A nanobody against a mycobacterial CsgD-family regulator

Target, a CsgD-family DNA-binding transcriptional regulator from Mycobacteriales (possibly one domain of it): MIPPRPPNSPRDDDSPQGHLYRKPPLSAREVEVMIAWFASDSKTQAAKSVHISVGTINTHLTRIRQKYSSVGRPAPTKAALFARALQDGLTKLDDW

Starting nanobody, numbered sequentially along the chain: EVQLVESGGGLVQPGGSLRLSCVGSGRDSFQRNVGWYRQAPGQEPEFLARILGKRLAFYADSVKGRFTISRDLAKSTVYLQMDYLKPEDTAVYYCNAIGLPGGGEAWGQGTQVTVSS

The predicted pose of the binder on its target:
């Protein structure tokens, strides 16, 4: 018998729309890199914005996408990943 | 064409605070991606902080907790609040805008910050 899903330690989402998504375990640095990339016209500009190499940007983005896939929310495009970030409250529309 | 002007530098005692300003001017003074760097004599330039858009801020580990970047969009101004200043913070401080049309970049002329008894 499979037990019902217990309430987990995460708190209720305080968004007015109140959605609970399975959130991947992103580090603070990964969130910074992802947001810098959304704000940039190129990975070179993103890298400059957070003062790391383009190679490091690519490594972080690969890792971030793997983490989203692991929670059943694959994000193969920049637009999909941005939607995930909004859903998860990692950034807000008003920030843009 | 964007021109950047820094201000707010000066002499301050250790433990003190300063707020630097970076004002954009020219035809389009809005700057979406603005950062601060510093350079002491004989040193490589050091990244400090960057603000993207309205409030998305990034910091070098060396200044986290002491420096705060912010902006006033109505004044086309980006600020660097520097608290708990130390003698090793002595440098010329520069603001920088990236992501301009054509992938352009703009730099200010710099403002001197000196932390000394």
């Amino acid at each position: 018998m499979i037990p019902p899903r217990p309430p987990n330690s995460p708190r209720d989402d305080d968004s007015p729309q109140g959605h609970l998504y399975r959130k991947p375990p992103l580090s603070a640095r990964e969130v910074e890199v992802m947001i810098a990339w959304f704000a940039s016209d190129s990975k070179t500009q993103a890298a400059k914005s957070v003062h790391i190499s383009v190679g490091t940007i690519n490594t972080h983005l690969t890792r971030i996408r793997q983490k989203y896939s692991s929670v059943g929310r694959p994000a193969p495009t920049k637009a999909a990943l941005f939607a995930r970030a909004l859903q998860d409250g990692l950034t807000k529309l008003d920030d843009w | 064409e964007v021109q950047l002007v820094e201000s707010g530098g000066g002499l301050v005692q250790p433990g003190g605070s300063l707020r630097l300003s970076c004002v954009g001017s020219g035809r389009d003074s809005f700057q979406r991606n603005v950062g601060w760097y510093r350079q002491a004599p004989g040193q490589e330039p050091e990244f400090l902080a960057r603000i993207l858009g309205k409030r998305l801020a990034f910091y070098a580990d060396s200044v986290k907790g002491r420096f705060t970047i912010s902006r006033d969009l109505a004044k086309s101004t980006v600020y660097l609040q520097m608290d708990y200043l130390k003698p090793e913070d002595t440098a010329v401080y520069y603001c920088n805008a990236i992501g301009l049309p054509g992938g352009g970049e703009a730099w200010g002329q710099g403002t001197q910050v000196t932390v000394s008894s």

All structures and binding outcomes here were computed, not measured.

1. The first mutant was R55->G/F58->L, in the binder's CDR2. R55 had formed a salt bridge with target D95, and F58 had rested against target E32, A36 and V50. If these substitutions were made, binding would probably be severely compromised. The complex could not be placed reliably. Losing a charge pair and an aromatic ring together may have left the loop too little grip.

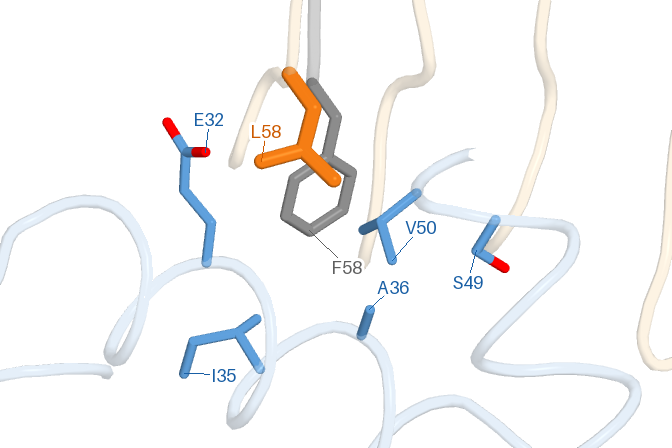
F58->L beside target E32, I35, A36, S49 and V50, with the old side chain in gray, the new one in orange and the target in blue. Dashes in these pictures mark polar contacts in a single prediction; the text goes by what most predictions agree on, which may be fewer bonds.

2. R50->Y/F58->H changed CDR2 where R50 had lain against target S49 and F58 against E32, A36 and V50. The pair was predicted to weaken binding greatly. Again no dependable binding mode emerged, so the cost of removing arginine could not be separated from that of a smaller, more polar ring at 58.

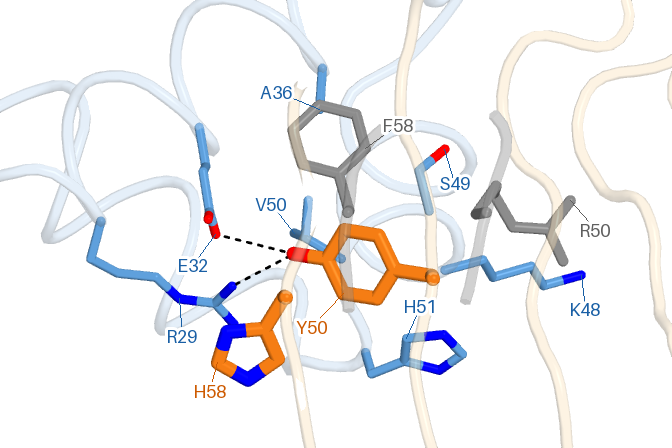
R50->Y/F58->H with target R29, E32, A36, K48, S49, V50 and H51.

3. R50->L alone replaced the arginine beside target S49. The modelled affinity came out lower than the starting design's. The mutant's position on the target was uncertain, but the result suggested that the site needed arginine's reach or polar tip, which leucine lacks.

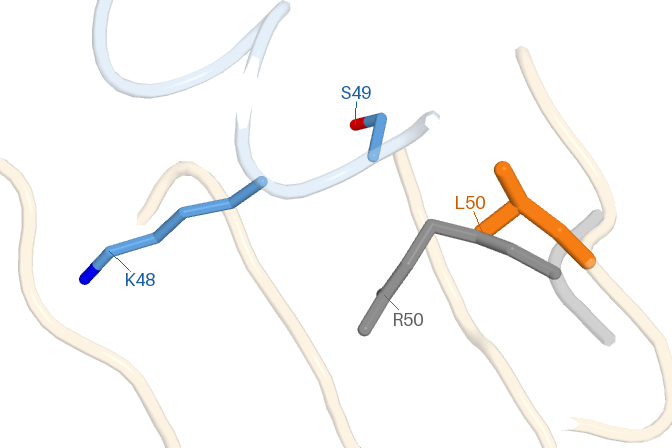
R50->L with target K48 and S49.

4. L56->I/L100->I exchanged two leucines for their isomer. In CDR2, L56 had touched target I35, D95 and W96, while L100 in CDR3 had no consistent partner. With both made, binding would probably be much improved, and this mutant became the current lead. Neither position changed partners. Elsewhere, binder framework residue Y37 gained packing and a hydrogen bond with target H51, and binder R50 bonded to the backbone of target S49. Isoleucine's branching near the backbone may have adjusted how the binder sat, though neither substitution could be credited alone.

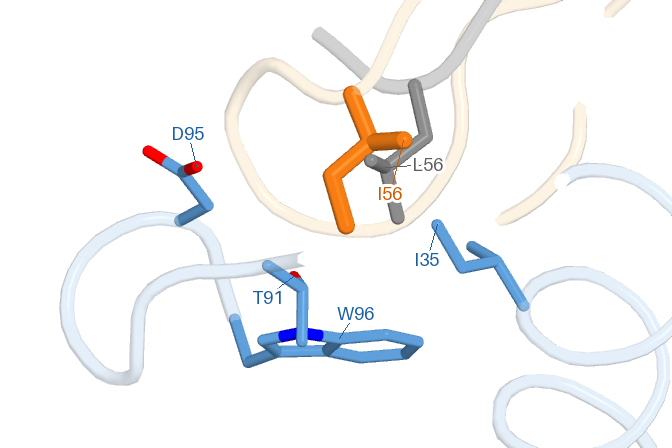
L56->I with target I35, T91, D95 and W96.

5. I98->L altered a CDR3 residue that had leaned on target Q45 and K48. It was predicted to strengthen binding, and the mutant became the current lead. L98 met K48 and S49. Moving the branch one carbon outward probably gave a better fit against this target helix.

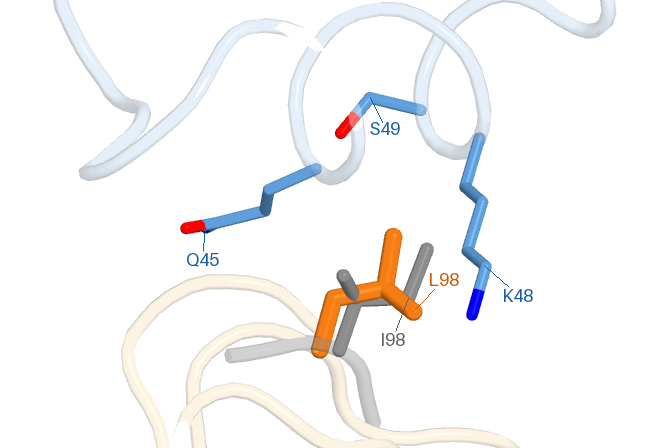
I98->L with target Q45, K48 and S49.

6. L98->N/G99->E made this part of CDR3 polar. L98 had covered target K48 and S49, and G99 had only grazed Q45. In the prediction, the pair left affinity far lower. E99 packed and hydrogen-bonded with Q45, and binder F58 reached target A36, but N98 hardly met K48. Hydrogen bonds from binder Y37, R50 and K54 to target H51, S49 and D95, respectively, disappeared. The new polar contact apparently could not repay these losses.

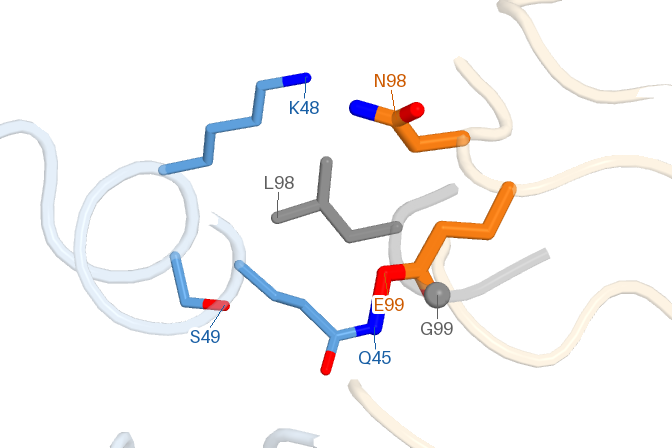
L98->N/G99->E with target Q45, K48 and S49.

7. L98->M put an unbranched hydrophobic chain where leucine had contacted target K48 and S49. If it were made, binding would probably suffer badly. M98 touched Q45 and K48 but not S49, suggesting that shape mattered here beyond hydrophobicity.

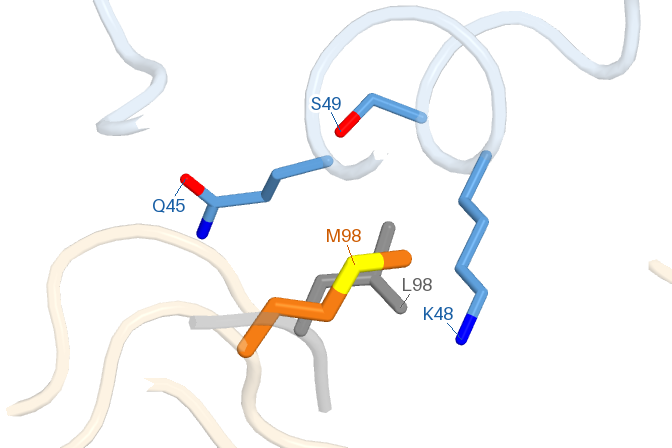
L98->M with target Q45, K48 and S49.

8. F58->N/L98->V shrank two binder side chains. In the current lead, F58 lay on target E32, I35 and V50, and L98 on K48 and S49. The pair weakened predicted binding. N58 only brushed E32 and V98 met just Q45, although binder E105 gained packing on K48. Both replacements were probably too short to cover the original surfaces.

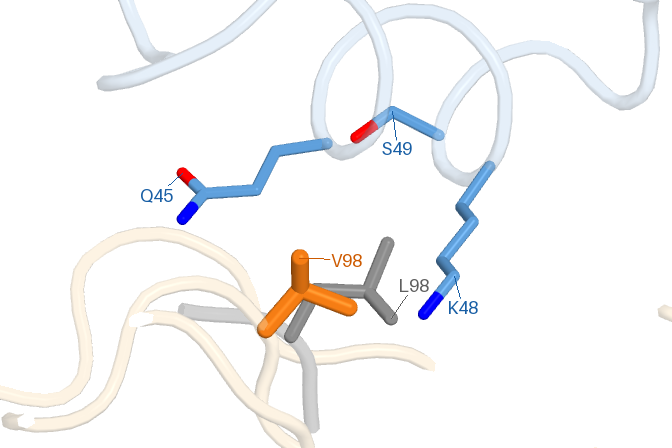
L98->V with target Q45, K48 and S49.

9. L52->F/F58->D changed CDR2 where L52 had touched target A39, and F58 had touched E32, I35 and V50. The computed affinity ended up much lower. F52 spread across A36, A39 and S49, but D58 sat close to the likewise negative E32, and binder R50 lost its bond to the S49 backbone. Repulsion and the missing ring at 58 plausibly outweighed any benefit at 52.

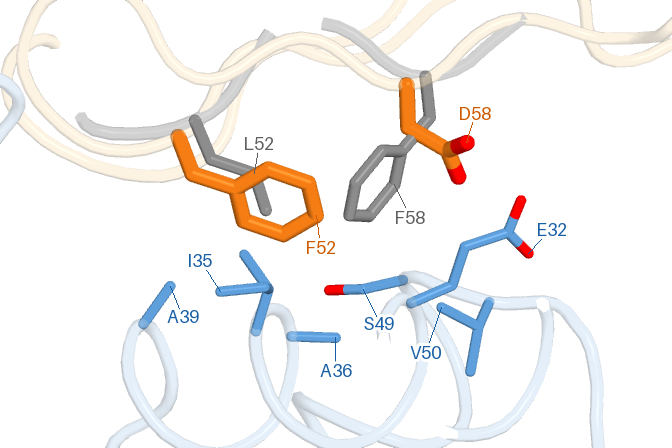
L52->F/F58->D with target E32, I35, A36, A39, S49 and V50.

10. G99->L added bulk at a CDR3 glycine that had skimmed target Q45. Were it made, binding would probably be heavily impaired. L99 still scarcely reached Q45, while target S49 lost both its backbone bond to binder R50 and its contact with L98. The loop may have needed glycine's small size or flexibility to seat its neighbour.

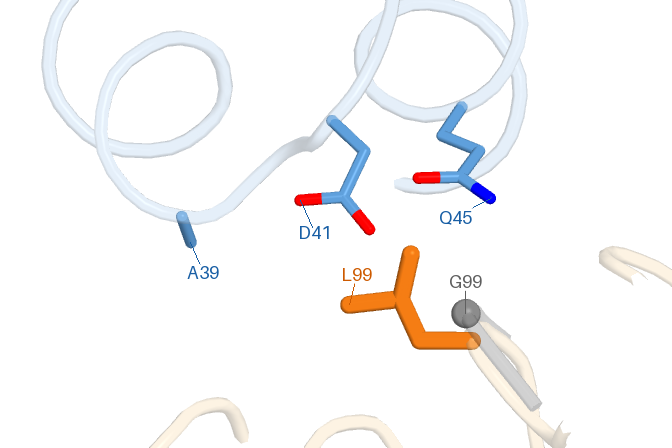
G99->L with target A39, D41 and Q45.

11. L98->E placed a negative charge where leucine had rested on target K48 and S49. It was predicted to weaken binding sharply. E98 packed on K48 and formed a salt bridge with it, and binder R55 and F58 added contacts with target D95 and A36. However, binder N33 lost its hydrogen bond to S49, and Y37 left H51 entirely. An exposed charge pair seemed a poor trade for leucine's fit and those interactions.

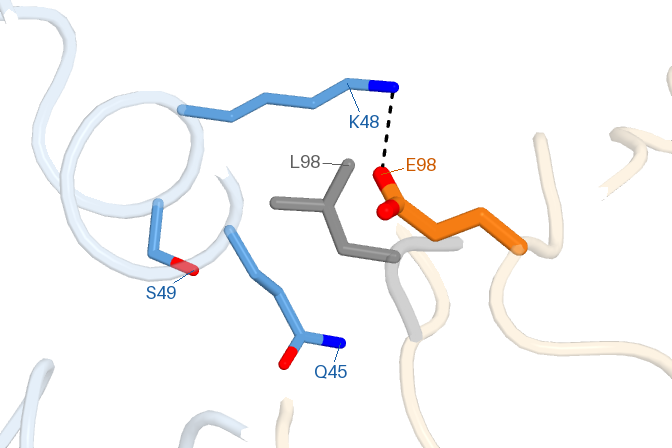
L98->E with target Q45, K48 and S49.

12. L52->Y/G53->A enlarged adjacent CDR2 residues. L52 had contacted target A39, and G53 had just reached D95. The modelled affinity was higher, and this mutant became the current lead. Y52 covered I35, A36, A39 and S49, and A53 met W96, while binder I56 gave up I35. The ring probably filled space over the small target alanines as the new methyl group engaged the tryptophan, but their shares were not separated.

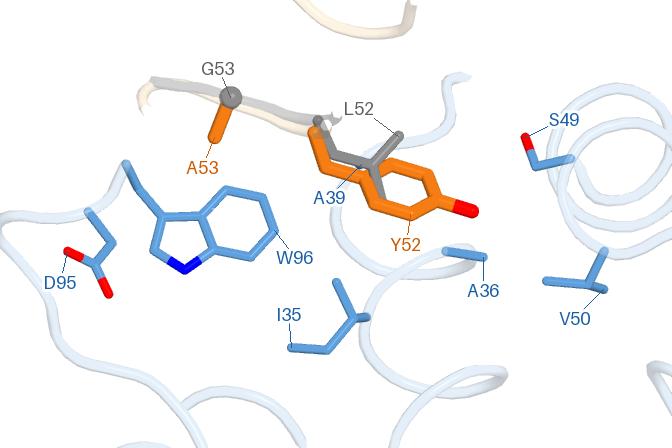
L52->Y/G53->A with target I35, A36, A39, S49, V50, D95 and W96.

13. P101->R/G103->D introduced charges at two CDR3 positions without lasting target contacts. With these made, binding would probably be greatly reduced. R101 came only marginally near target D41, and D103 found no partner. Binder R55 gained packing on D95, but Y52 lost I35. Replacing proline and glycine may have changed the loop's shape.

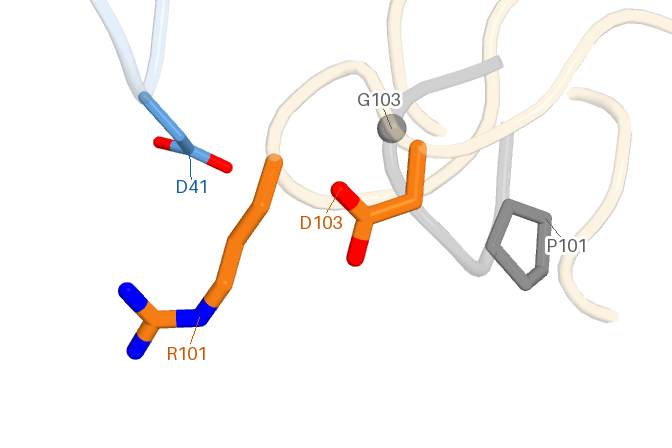
P101->R/G103->D with target D41.

14. R32->Y/P101->R changed one residue in CDR1 and one in CDR3, neither of which had consistently met the target. The pair left predicted binding about as it was, and the current lead was kept. Neither new side chain settled on the target.

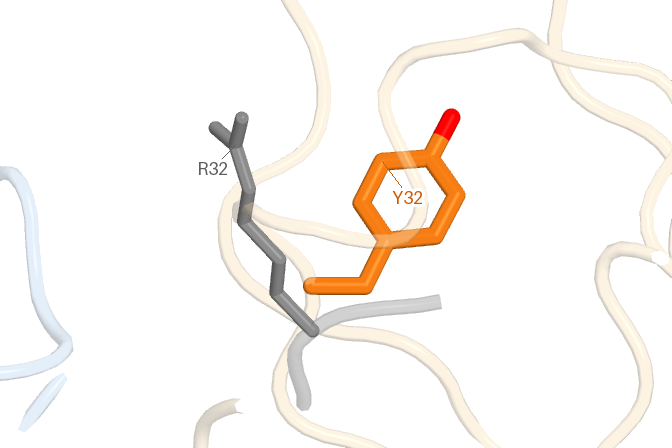
R32->Y, with no target residue near enough to be drawn.

15. P101->R was then made alone, at the same CDR3 position with no regular partner. The computed affinity was far lower. R101 stayed off the target, yet binder Y52 moved from I35, A36 and S49 to W96, and R55 added packing and a backbone hydrogen bond with D95. Proline may have supported the binding geometry indirectly. R32->Y had apparently offset this loss in the previous mutant, for reasons the contacts did not reveal.

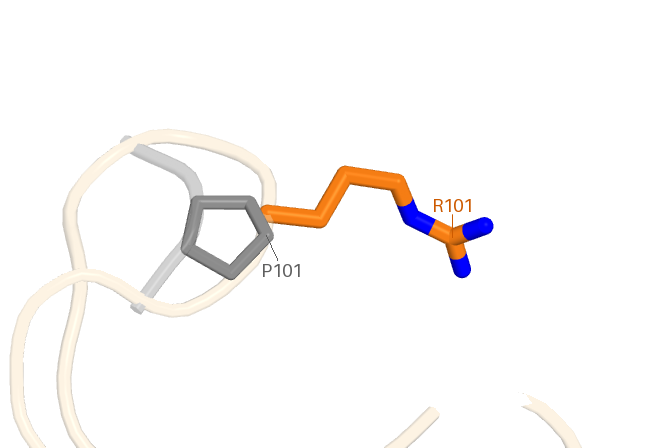
P101->R, with no target residue within drawing range.

16. Q31->N/P101->R combined a shorter CDR1 amide with the CDR3 arginine, both at positions lacking stable target contact. If they were made, binding would probably be strongly compromised. Neither new residue engaged the target. Binder Y52 again traded I35, A36 and S49 for W96, while K54 gained a salt bridge with D94 and R55 a backbone bond with D95. The resemblance to P101->R alone suggested that Q31->N did little to compensate.

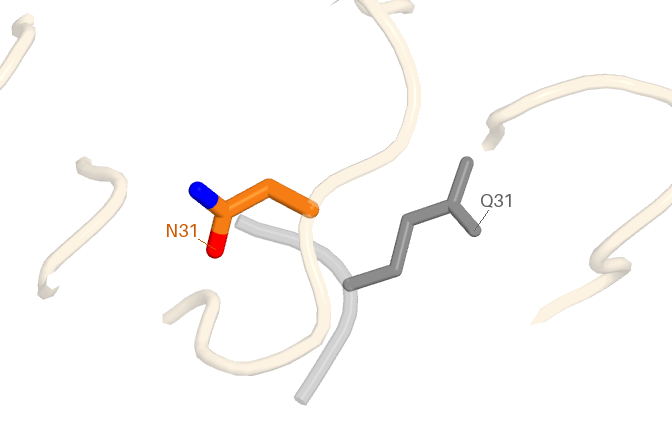
Q31->N, with no target residue close enough to show.

The best design was mutant 12, carrying L52->Y/G53->A/L56->I/I98->L/L100->I. Its interface was confidently modelled, and its predicted binding was far better than at the start.

Final sequence: EVQLVESGGGLVQPGGSLRLSCVGSGRDSFQRNVGWYRQAPGQEPEFLARIYAKRIAFYADSVKGRFTISRDLAKSTVYLQMDYLKPEDTAVYYCNALGIPGGGEAWGQGTQVTVSS

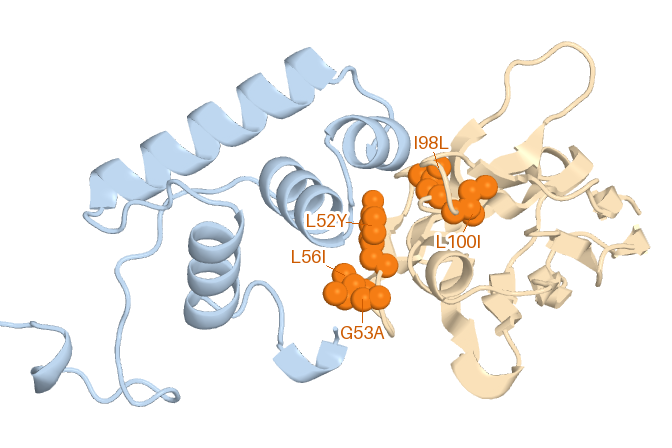
The final complex, with the target pale blue, the binder pale orange and side chains differing from the start as orange spheres.

Overall, the predictions favored a hydrophobic CDR2 face: aromatic Y52 over target I35, A36, A39 and S49, F58 against E32 and I35, and A53 and I56 against W96. Beside it, binder K54 and R55 hydrogen-bonded to the target backbone at D94 and D95, with R55 also pairing with the D95 carboxylate. Target S49 took hydrogen bonds from binder N33 and R50, and H51 was held by framework aromatics Y37 and F47. In CDR3, leucine was the best residue tried at 98, fitting Q45, K48 and S49, while E105 supplied the charge partner for K48.

The predictions argued against removing R50, enlarging G99, replacing P101 with arginine on its own, or putting methionine or a polar residue at 98. Every replacement of F58 also fared worse, though always alongside another substitution, and an acid there faced target E32. New salt bridges did not rescue mutants that lost their hold around target S49.